# Shaping a nanobody against a Streptomyces vWA domain

The target is a vWA domain-containing protein from an unclassified Streptomyces.

Target sequence: MALSLRKVEESAPALVSLYKKAGESLRRHGIDGQRVAVYLVVDHSGSMKPYYADGSVQALADRVLGLSAQLDDDGRIPVVFFSTDVDAETEIALDDHEGRIERIVAGLGHMGKTSYHLAMDAVIDHYLDSGTDAPALVVFQTDGGPISRPAAERYVCKAARLPLFWQFVGFGDPDSRQFDFLRRLDDLAVPEKRVVDNAGFFHAGRDPRRLPDGELYDRLVSGFPAWLAAARAQGIVRS

Starting nanobody, numbered sequentially along the chain: EVQLVESGGGVVQPGGSLRLSCVASRIRSRINSAAWYRQTPGNQRDWLATINRIGFTAYADSVKGRFTVSRDNAKNTVYLQMNSLRPEDTALYYCRDSRDRYWGQGTLVTVSS

Predicted complex (target, then binder):
């Protein structure tokens, strides 16, 4: 169930506009009454440094918190930071969102490459430990391709049997070949390669903060309703 | 927090085999997803293989076909079977659980004639 507008106003008044925009998008997609476990996965590779410095990562985190407040009632989301490894697994919260990304990454060491499959493992482990039967939306942000395309492909295909939808979000040059893997996710044919179409991708551009909130929310959730229907039909989502 | 302890390293001739073990240090800690890495002096740790708790496996190209990761949940242990070892495989080998932020001591593998 969603947090009420009143609770959002009390806990995070700066995020009220995002909460409202998220609600509008969910209503447009017919999932505004759906409980969803929301995850944020953030690329912590060396090339991401400008996006941490200019507030793009914090802005995405705030936007995902606003979305989560419409889909869950605890005002917190699990966040995974990854590079060569999972660099951090923690939470962000409505009532402690300002400057939170900077505080998390200040304690982290070197920034490596992009092991998608290890980040996916962290989310899967967290989801299984939670005991929830709610479907999950995983907002998976990156500025490049996976360190191992075969490992990432295998994970996306095998994870189709799990009640998680993987929404990939690209930062940077939309024409970069770094996004070739993500652009080809639809080539993982149903049913031959995976049981359902469990992943989507869109590019937020070189300055992700310039993408309007409503458009961002529409892109974040656009694939979820069709996936949810298919996952329920297959018995993957039971709630 | 799960802390894993590596063992099974040693000296072996080229073409030989070794089996590394990765065990949770606390009895009540269950291994979630485990990944194997190796490191040579002056270099970053390289990912080699992963096995997650529901049986997904993946391998780096450099070891695919020669190394096999497996797990025995009853023993709370993950293994790395290394076959057809080469001098280039000489390194400190580490395993780490997906929920652990710390590295263990590692186990040294030396492949030399």
């Amino acid at each position: 169930m969603a947090l009420s507008l009143r609770k959002v106003e009390e806990s995070a008044p700066a995020l009220v506009s995002l909460y409202k925009k998220a609600g509008e998008s969910l209503r447009r997609h017919g999932i505004d009454g759906q409980r969803v476990a929301v995850y944020l996965v953030v690329d912590h590779s060396g090339s991401m440094k400008p996006y941490y410095a200019d507030g793009s990562v914090q802005a995405l985190a705030d936007r995902v918190l606003g979305l989560s407040a419409q889909l869950d009632d605890d005002g917190r989301i699990p966040v995974v930071f990854f590079s060569t490894d999972v660099d951090a697994e923690t939470e962000i919260a409505l009532d402690d969102h300002e400057g939170r990304i900077e505080r998390i990454v200040a304690g982290l060491g070197h920034m490596g490459k992009t092991s998608y499959h290890l980040a996916m493992d962290a989310v899967i482990d967290h989801y299984l430990d939670s005991g929830t039967d709610a479907p999950a939306l995983v907002v998976f942000q990156t500025d490049g391709g996976p360190i191992s395309r075969p490992a990432a492909e295998r994970y996306v295909c095998k994870a189709a049997r799990l009640p998680l939808f993987w929404q990939f979000v690209g930062f940077g040059d939309p024409d970069s070949r770094q996004f070739d893997f993500l652009r080809r996710l639809d080539d993982l044919a149903v049913p031959e390669k995976r049981v359902v179409d469990n992943a989507g991708f869109f590019h937020a551009g070189r300055d992700p903060r310039r993408l309007p909130d409503g458009e961002l929310y529409d892109r974040l959730v656009s694939g979820f309703p069709a996936w949810l229907a298919a996952a329920r039909a297959q018995g993957i989502v039971r709630s | 927090e799960v802390q894993l302890v590596e063992s099974g390293g040693g000296v072996v001739q080229p073409g030989g085999s070794l089996r590394l073990s990765c065990v949770a240090s606390r009895i009540r800690s269950r291994i979630n997803s485990a990944a194997w890495y190796r490191q040579t002096p002056g270099n970053q740790r390289d990912w080699l293989a992963t096995i997650n708790r529901i049986g997904f496996t993946a391998y780096a190209d450099s070891v695919k076909g020669r190394f096999t990761v497996s797990r025995d949940n009853a023993k709370n242990t993950v293994y790395l079977q290394m076959n057809s070892l080469r001098p280039e495989d000489t390194a400190l080998y580490y395993c780490r659980d997906s929920r652990d932020r710390y590295w263990g001591q590692g186990t040294l593998v030396t492949v030399s004639s």

All structures and binding outcomes here are computed predictions rather than measurements.

## 1. F56W+R99Y

The binder's Phe56, in CDR2, rests against the target's Tyr155, Lys158 and Ala159, while Arg99, in CDR3, forms a salt bridge with target Glu89. Were the binder to carry F56W+R99Y, how would it fare against the starting design? Likely far worse.

The mutant has no reliable modelled pose. Losing a positive charge beside an acidic surface may matter, but the swaps cannot be judged separately. Neither is kept.

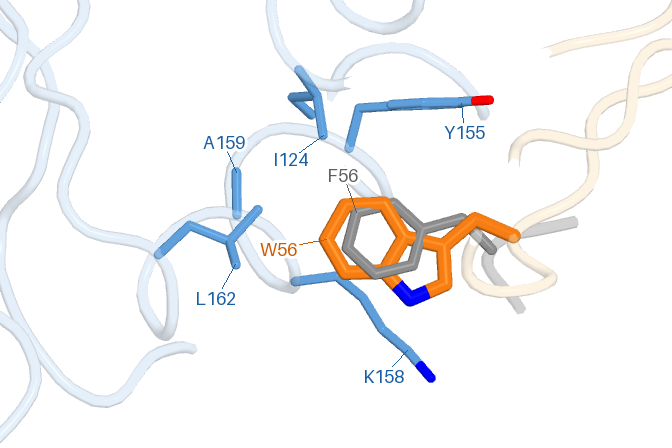
F56W with target Ile124, Tyr155, Lys158, Ala159 and Leu162, showing the old side chain in gray, the new one in orange and the target's residues in blue. The close-ups each come from a single predicted structure, whose polar contacts are dashed; only those that persist from model to model count as bonds in the text.

## 2. F56W+S98R

Now F56W is paired with a swap at the binder's Ser98, which hydrogen-bonds to target Asp125. Can this mutant out-bind the starting design? Yes, it is predicted to.

Trp56 extends its contacts to the target's Ile124 and Leu162. Arg98 lies against target Val86 and Ala122 and forms salt bridges with Glu89 and Asp125. Greater hydrophobic coverage and better charge pairing could both contribute. This becomes the best design so far.

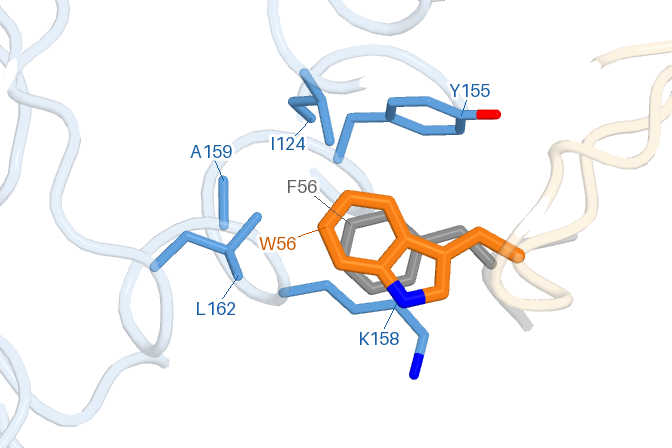
F56W with target Ile124, Tyr155, Lys158, Ala159 and Leu162.

## 3. R53I

The binder's Arg53, in CDR2, forms salt bridges with target Asp125 and Asp129, hydrogen-bonds to the Asp125 backbone and leans on Leu128. Does R53I help or hurt? It hurts predicted binding badly.

No dependable pose emerges. Isoleucine is short and nonpolar, so it presumably leaves the aspartates without an important partner. Arg53 stays.

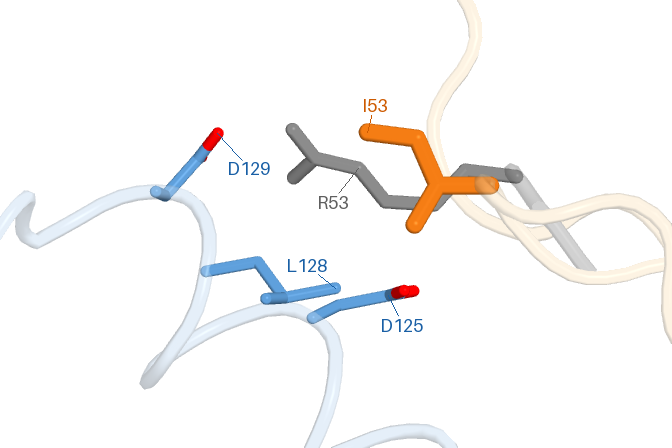
R53I with target Asp125, Leu128 and Asp129.

## 4. R99Y

In the best design so far, the binder's Arg99 has no lasting contact with the target. What does R99Y alone do to affinity? It is expected to reduce it.

Tyr99 only grazes the target's Glu89, Asp125, His126 and Asp129. Meanwhile, Asp125 loses its hydrogen bond to binder Asn32 and its salt bridge to Arg53. Arginine may help through general attraction to this acidic patch, even without a fixed partner, and it is retained.

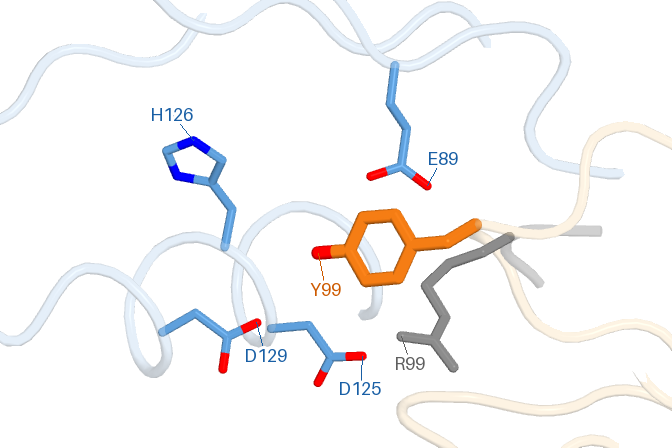
R99Y with target Glu89, Asp125, His126 and Asp129.

## 5. S33N

The binder's Ser33, in CDR1, hydrogen-bonds to target Asp121. What verdict should S33N get? Neutral, with computed binding about flat.

Asn33 merely brushes the target's Asp121 and Asp125. A modest polar side chain seems tolerable here even without a clear hydrogen bond, but the swap offers no gain and is dropped.

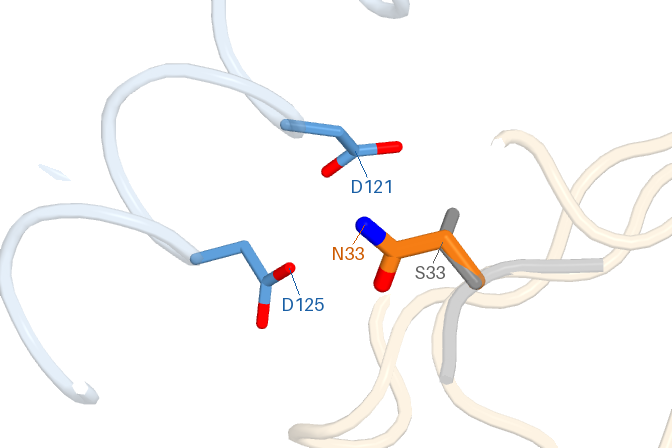
S33N with target Asp121 and Asp125.

## 6. N32D+R53I

The binder's Asn32 hydrogen-bonds to target Asp125, one of Arg53's salt-bridge partners. What is N32D+R53I likely to do to binding? Likely diminish it.

Asp32 hardly meets Asp125, and Ile53 touches it without any charge pairing. Adding a negative charge while removing a positive one probably suits this surface poorly, although binder Arg30 picks up a salt bridge to target Asp129. The contacts do not settle why the loss is milder than with R53I alone. Both swaps are discarded.

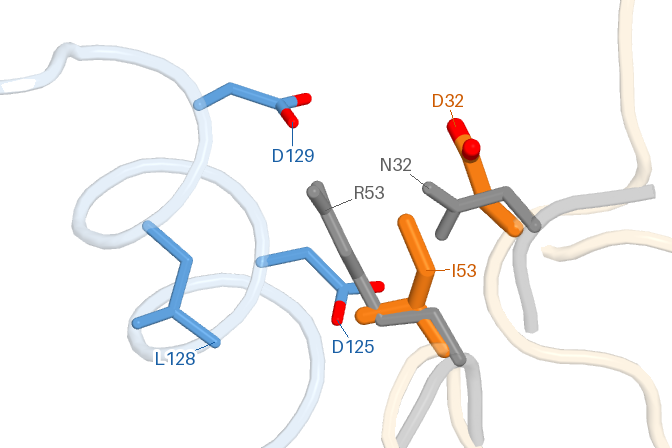
N32D+R53I with target Asp125, Leu128 and Asp129.

## 7. N32H+R99Y

Here histidine replaces the binder's Asn32, with its hydrogen bond to target Asp125, and tyrosine replaces the unpaired Arg99. How would this mutant fare against the best design so far? Likely far worse.

It finds no convincing pose. R99Y alone costs less, which suggests that a bulky ring at position 32 adds to the damage. Neither swap goes forward.

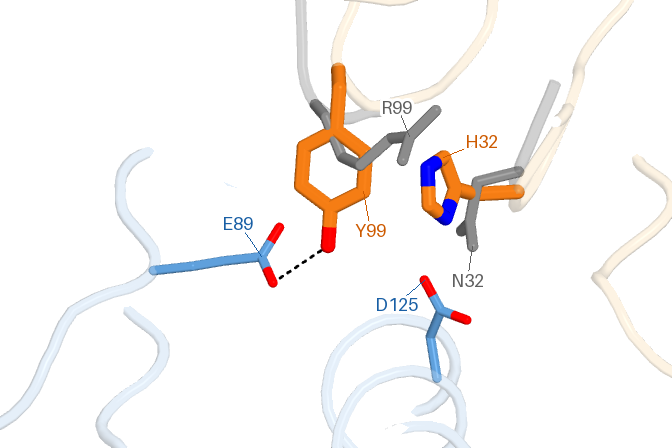
N32H+R99Y with target Glu89 and Asp125.

## 8. Y59D+R96N

The binder's Tyr59, in CDR2, skims target Ser148, and Arg96, in CDR3, forms a salt bridge with target Asp85. Can Y59D+R96N out-bind the best design so far? No, it is predicted to fall short.

The pose is uncertain. Losing the salt bridge is a plausible cause, but the added negative charge could also contribute. The pair is set aside.

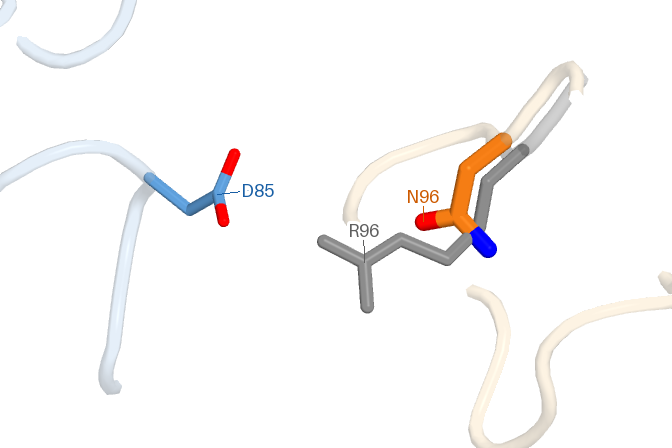
R96N with target Asp85.

## 9. S33T+W56F

The binder's Ser33 bonds to target Asp121, and Trp56 covers the target's Ile124, Tyr155, Lys158, Ala159 and Leu162. Does S33T+W56F help or hurt? In the prediction, it helps.

Thr33 keeps the hydrogen bond and also nestles against Asp121, plausibly through its extra methyl group. Phe56 gives up Ile124 and Leu162, but binder Ile54 regains contact with Leu162. The larger ring therefore seems dispensable, though neither swap can claim the gain alone. This mutant, still carrying Arg98, becomes the best design so far.

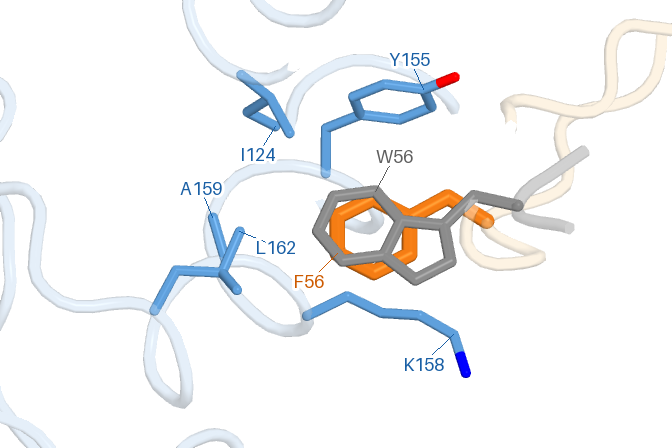
W56F with target Ile124, Tyr155, Lys158, Ala159 and Leu162.

## 10. R53I+F56W

The binder's Arg53 still pairs with target Asp125 and Asp129, and Phe56 sits against Tyr155, Lys158 and Ala159. What does R53I+F56W do to affinity? It is predicted to reduce it sharply.

No trustworthy pose appears. Tryptophan has been accommodated before, whereas R53I is costly on its own, so the missing arginine is the likelier cause. Neither swap is adopted.

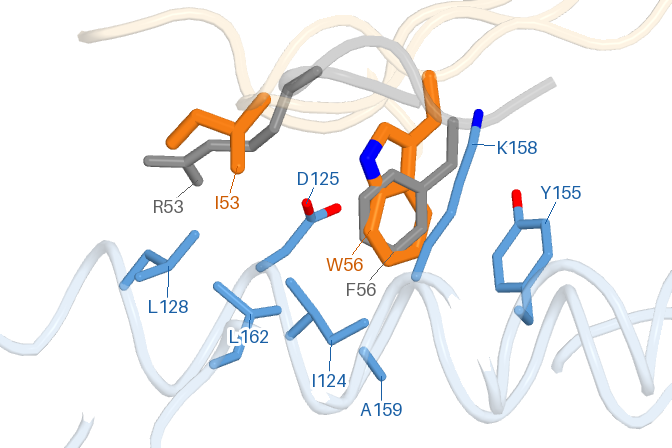
R53I+F56W with target Ile124, Asp125, Leu128, Tyr155, Lys158, Ala159 and Leu162.

## 11. N32H+R101D

The binder's Asn32 touches and hydrogen-bonds to target Asp125, while Arg101, in CDR3, has no regular partner on the target. What verdict should N32H+R101D get? Strongly unfavourable, with computed binding well down.

His32 touches Asp125 without the hydrogen bond, and Asp101 remains unengaged. Binder Thr33 loses its bond to target Asp121, and Arg98 its salt bridge to Asp125, although Arg99 now pairs with Asp125 and Asp129. The histidine may disturb this polar network, and the charge reversal may weaken overall attraction. Both are rejected.

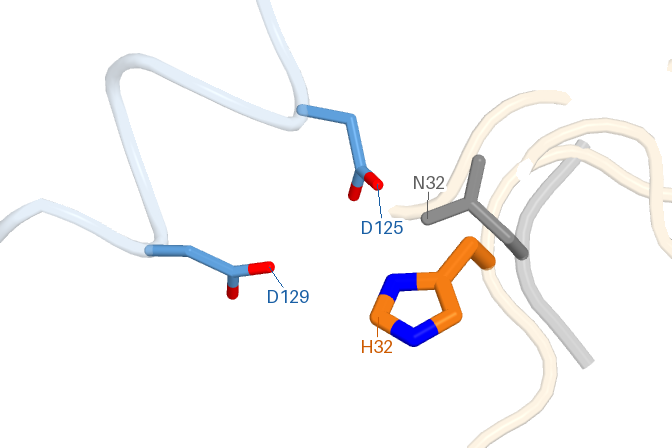
N32H with target Asp125 and Asp129.

## 12. F56Y+T57Y

Beside the binder's Phe56 and its Tyr155, Lys158 and Ala159 contacts on the target, Thr57 hydrogen-bonds to target Arg154 through both backbone and side chain. What is F56Y+T57Y likely to do to binding? Likely weaken it.

Tyr56 adds contact with target Ile124 and hydrogen bonds to the backbone of Lys158 and Ala159. Tyr57 keeps the bonds to Arg154 and also lies against it. Binder Arg53 loses some packing on Asp125, but the contacts do not really explain the decline. Phe56 and Thr57 remain.

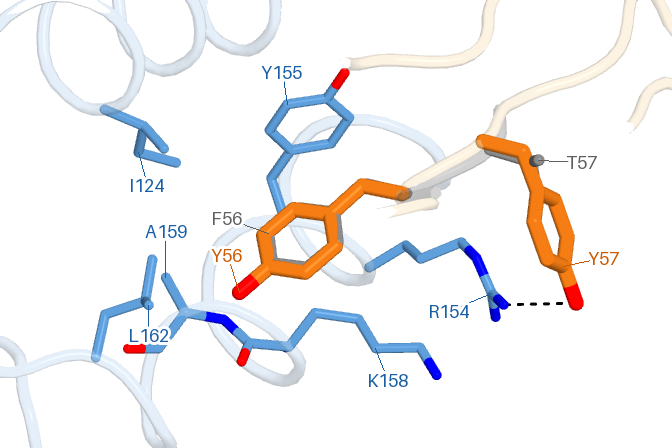
F56Y+T57Y with target Ile124, Arg154, Tyr155, Lys158, Ala159 and Leu162.

## 13. A58S

The binder's Ala58, in CDR2, sits against target Ala151. Were it serine, how would the mutant compare with the best design so far? Likely worse.

Ser58 loses Ala151 and only grazes target Arg154. Farther away, binder Asn32 and Arg53 lose their hydrogen bond and salt bridge, respectively, to target Asp125. A hydroxyl probably fits this small nonpolar contact poorly and may shift the binder. Alanine stays.

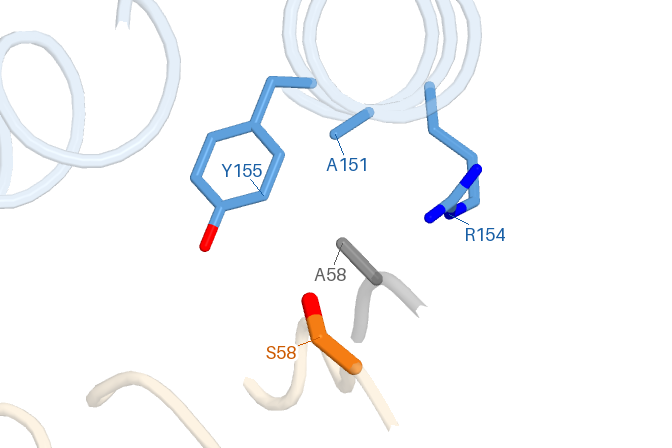
A58S with target Ala151, Arg154 and Tyr155.

## 14. T50S+R98G

The binder's Thr50, in CDR2, lightly touches target His117 and Tyr155. Arg98 bridges target Glu89 and Asp125 and rests on Ala122. Can T50S+R98G out-bind the best design so far? No, predicted binding drops.

Ser50 makes only glancing contacts, and Gly98 scarcely reaches Glu89. The CDR1 hydrogen bonds shift, with Asn32 moving to target Asp129 and Thr33 to Asp125. The lost salt bridges are the obvious suspect, though T50S may share the cost. Neither swap is retained.

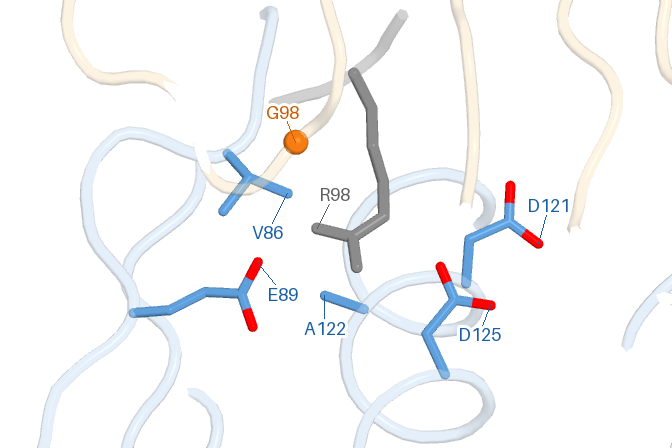
R98G with target Val86, Glu89, Asp121, Ala122 and Asp125.

## 15. T33R

The binder's Thr33 fits against target Asp121 and hydrogen-bonds to it. Does T33R help or hurt? It hurts modelled binding severely.

The mutant has no credible pose. Arginine complements aspartate in charge, but this site has accepted only the smaller serine, asparagine and threonine, so it probably lacks room. Thr33 stays.

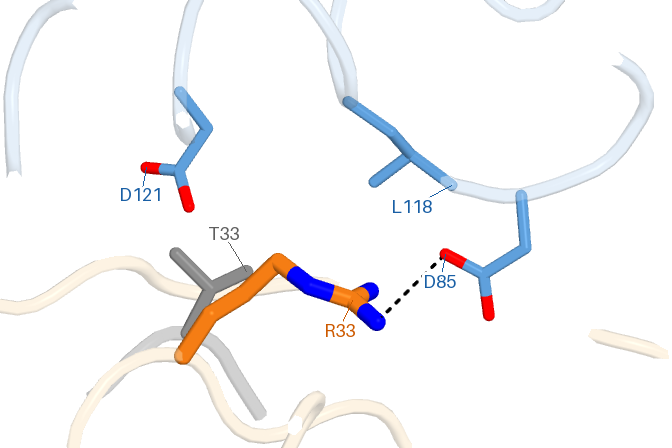
T33R with target Asp85, Leu118 and Asp121.

## 16. I54L

The binder's Ile54, in CDR2, contacts the target's Leu128 and Leu162. What does I54L do to affinity? It is predicted to raise it substantially.

Leu54 touches the same leucines, while binder Trp47 regains contact with target His117 and Arg98 settles against Asp121. Leucine branches farther from the backbone than isoleucine, which may seat the loop more comfortably, though the contacts alone do not explain so large a gain. This becomes the best design so far.

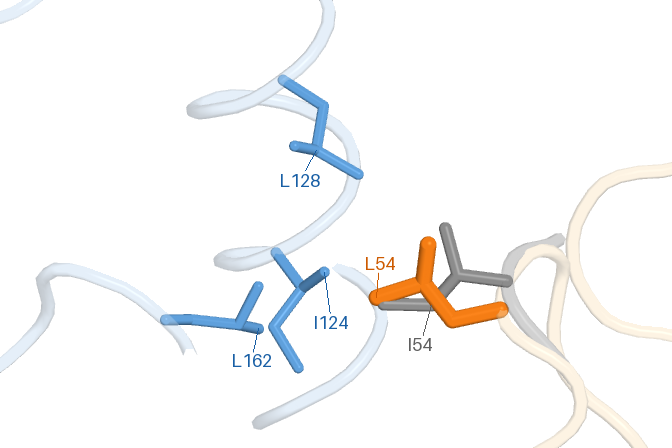
I54L with target Ile124, Leu128 and Leu162.

## 17. R96N

The binder's Arg96 retains its salt bridge with target Asp85. What verdict should R96N get on its own? Strongly unfavourable, with predicted binding far lower.

Asn96 makes no persistent contact with the target. Shorter and uncharged, it apparently cannot replace this anchor, so Arg96 is kept.

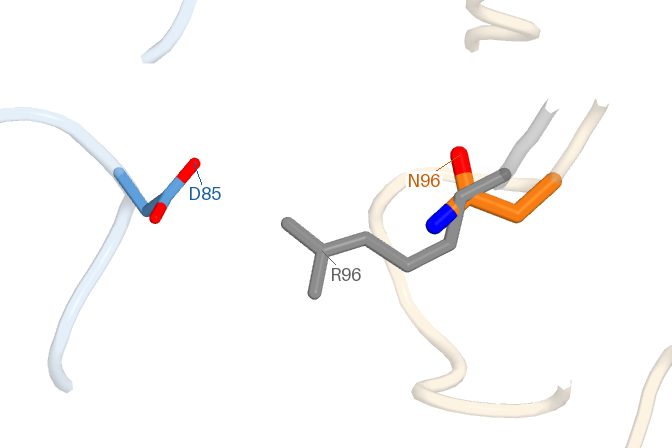
R96N with target Asp85.

## What this target wants from a binder

The best design overall is the mutant from step 16, which carries S33T+I54L+S98R relative to the start. It has a confidently modelled interface and is predicted to bind far better than the starting nanobody.

Final sequence: EVQLVESGGGVVQPGGSLRLSCVASRIRSRINTAAWYRQTPGNQRDWLATINRLGFTAYADSVKGRFTVSRDNAKNTVYLQMNSLRPEDTALYYCRDRRDRYWGQGTLVTVSS

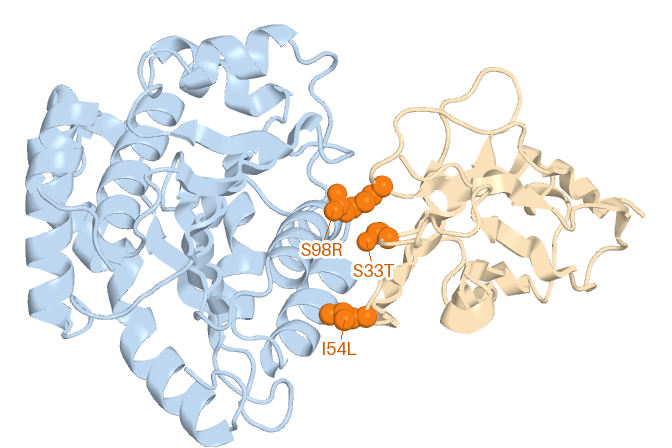
The final complex, with the target in pale blue, the binder in pale orange and the side chains that differ from the start as orange spheres.

The predictions favor long, positive side chains facing the target's acidic residues. Binder Arg53 pairs with Asp125 and Asp129, Arg96 with Asp85, and Arg98 with Glu89 and Asp125. Single swaps support Arg53 and Arg96 most directly, and even the unpaired Arg99 is preferred to tyrosine.

Close to the target's Asp121 and Asp125, they favor compact hydrogen-bonding residues, namely the binder's Asn32, Thr33 and Asn52. Nonpolar contacts appear to depend on shape, with binder Leu54 against target Leu128 and Leu162, Phe56 against Tyr155, Lys158 and Ala159, and Ala58 against Ala151. Binder Thr57 bonds to target Arg154, while Trp47 and Thr50 rest on His117.

The predictions argue against removing the interface arginines, crowding position 33 or putting serine at 58. Histidine at 32, added aspartates and tyrosines at 56 and 57 also look unpromising, though they appear only in combined swaps.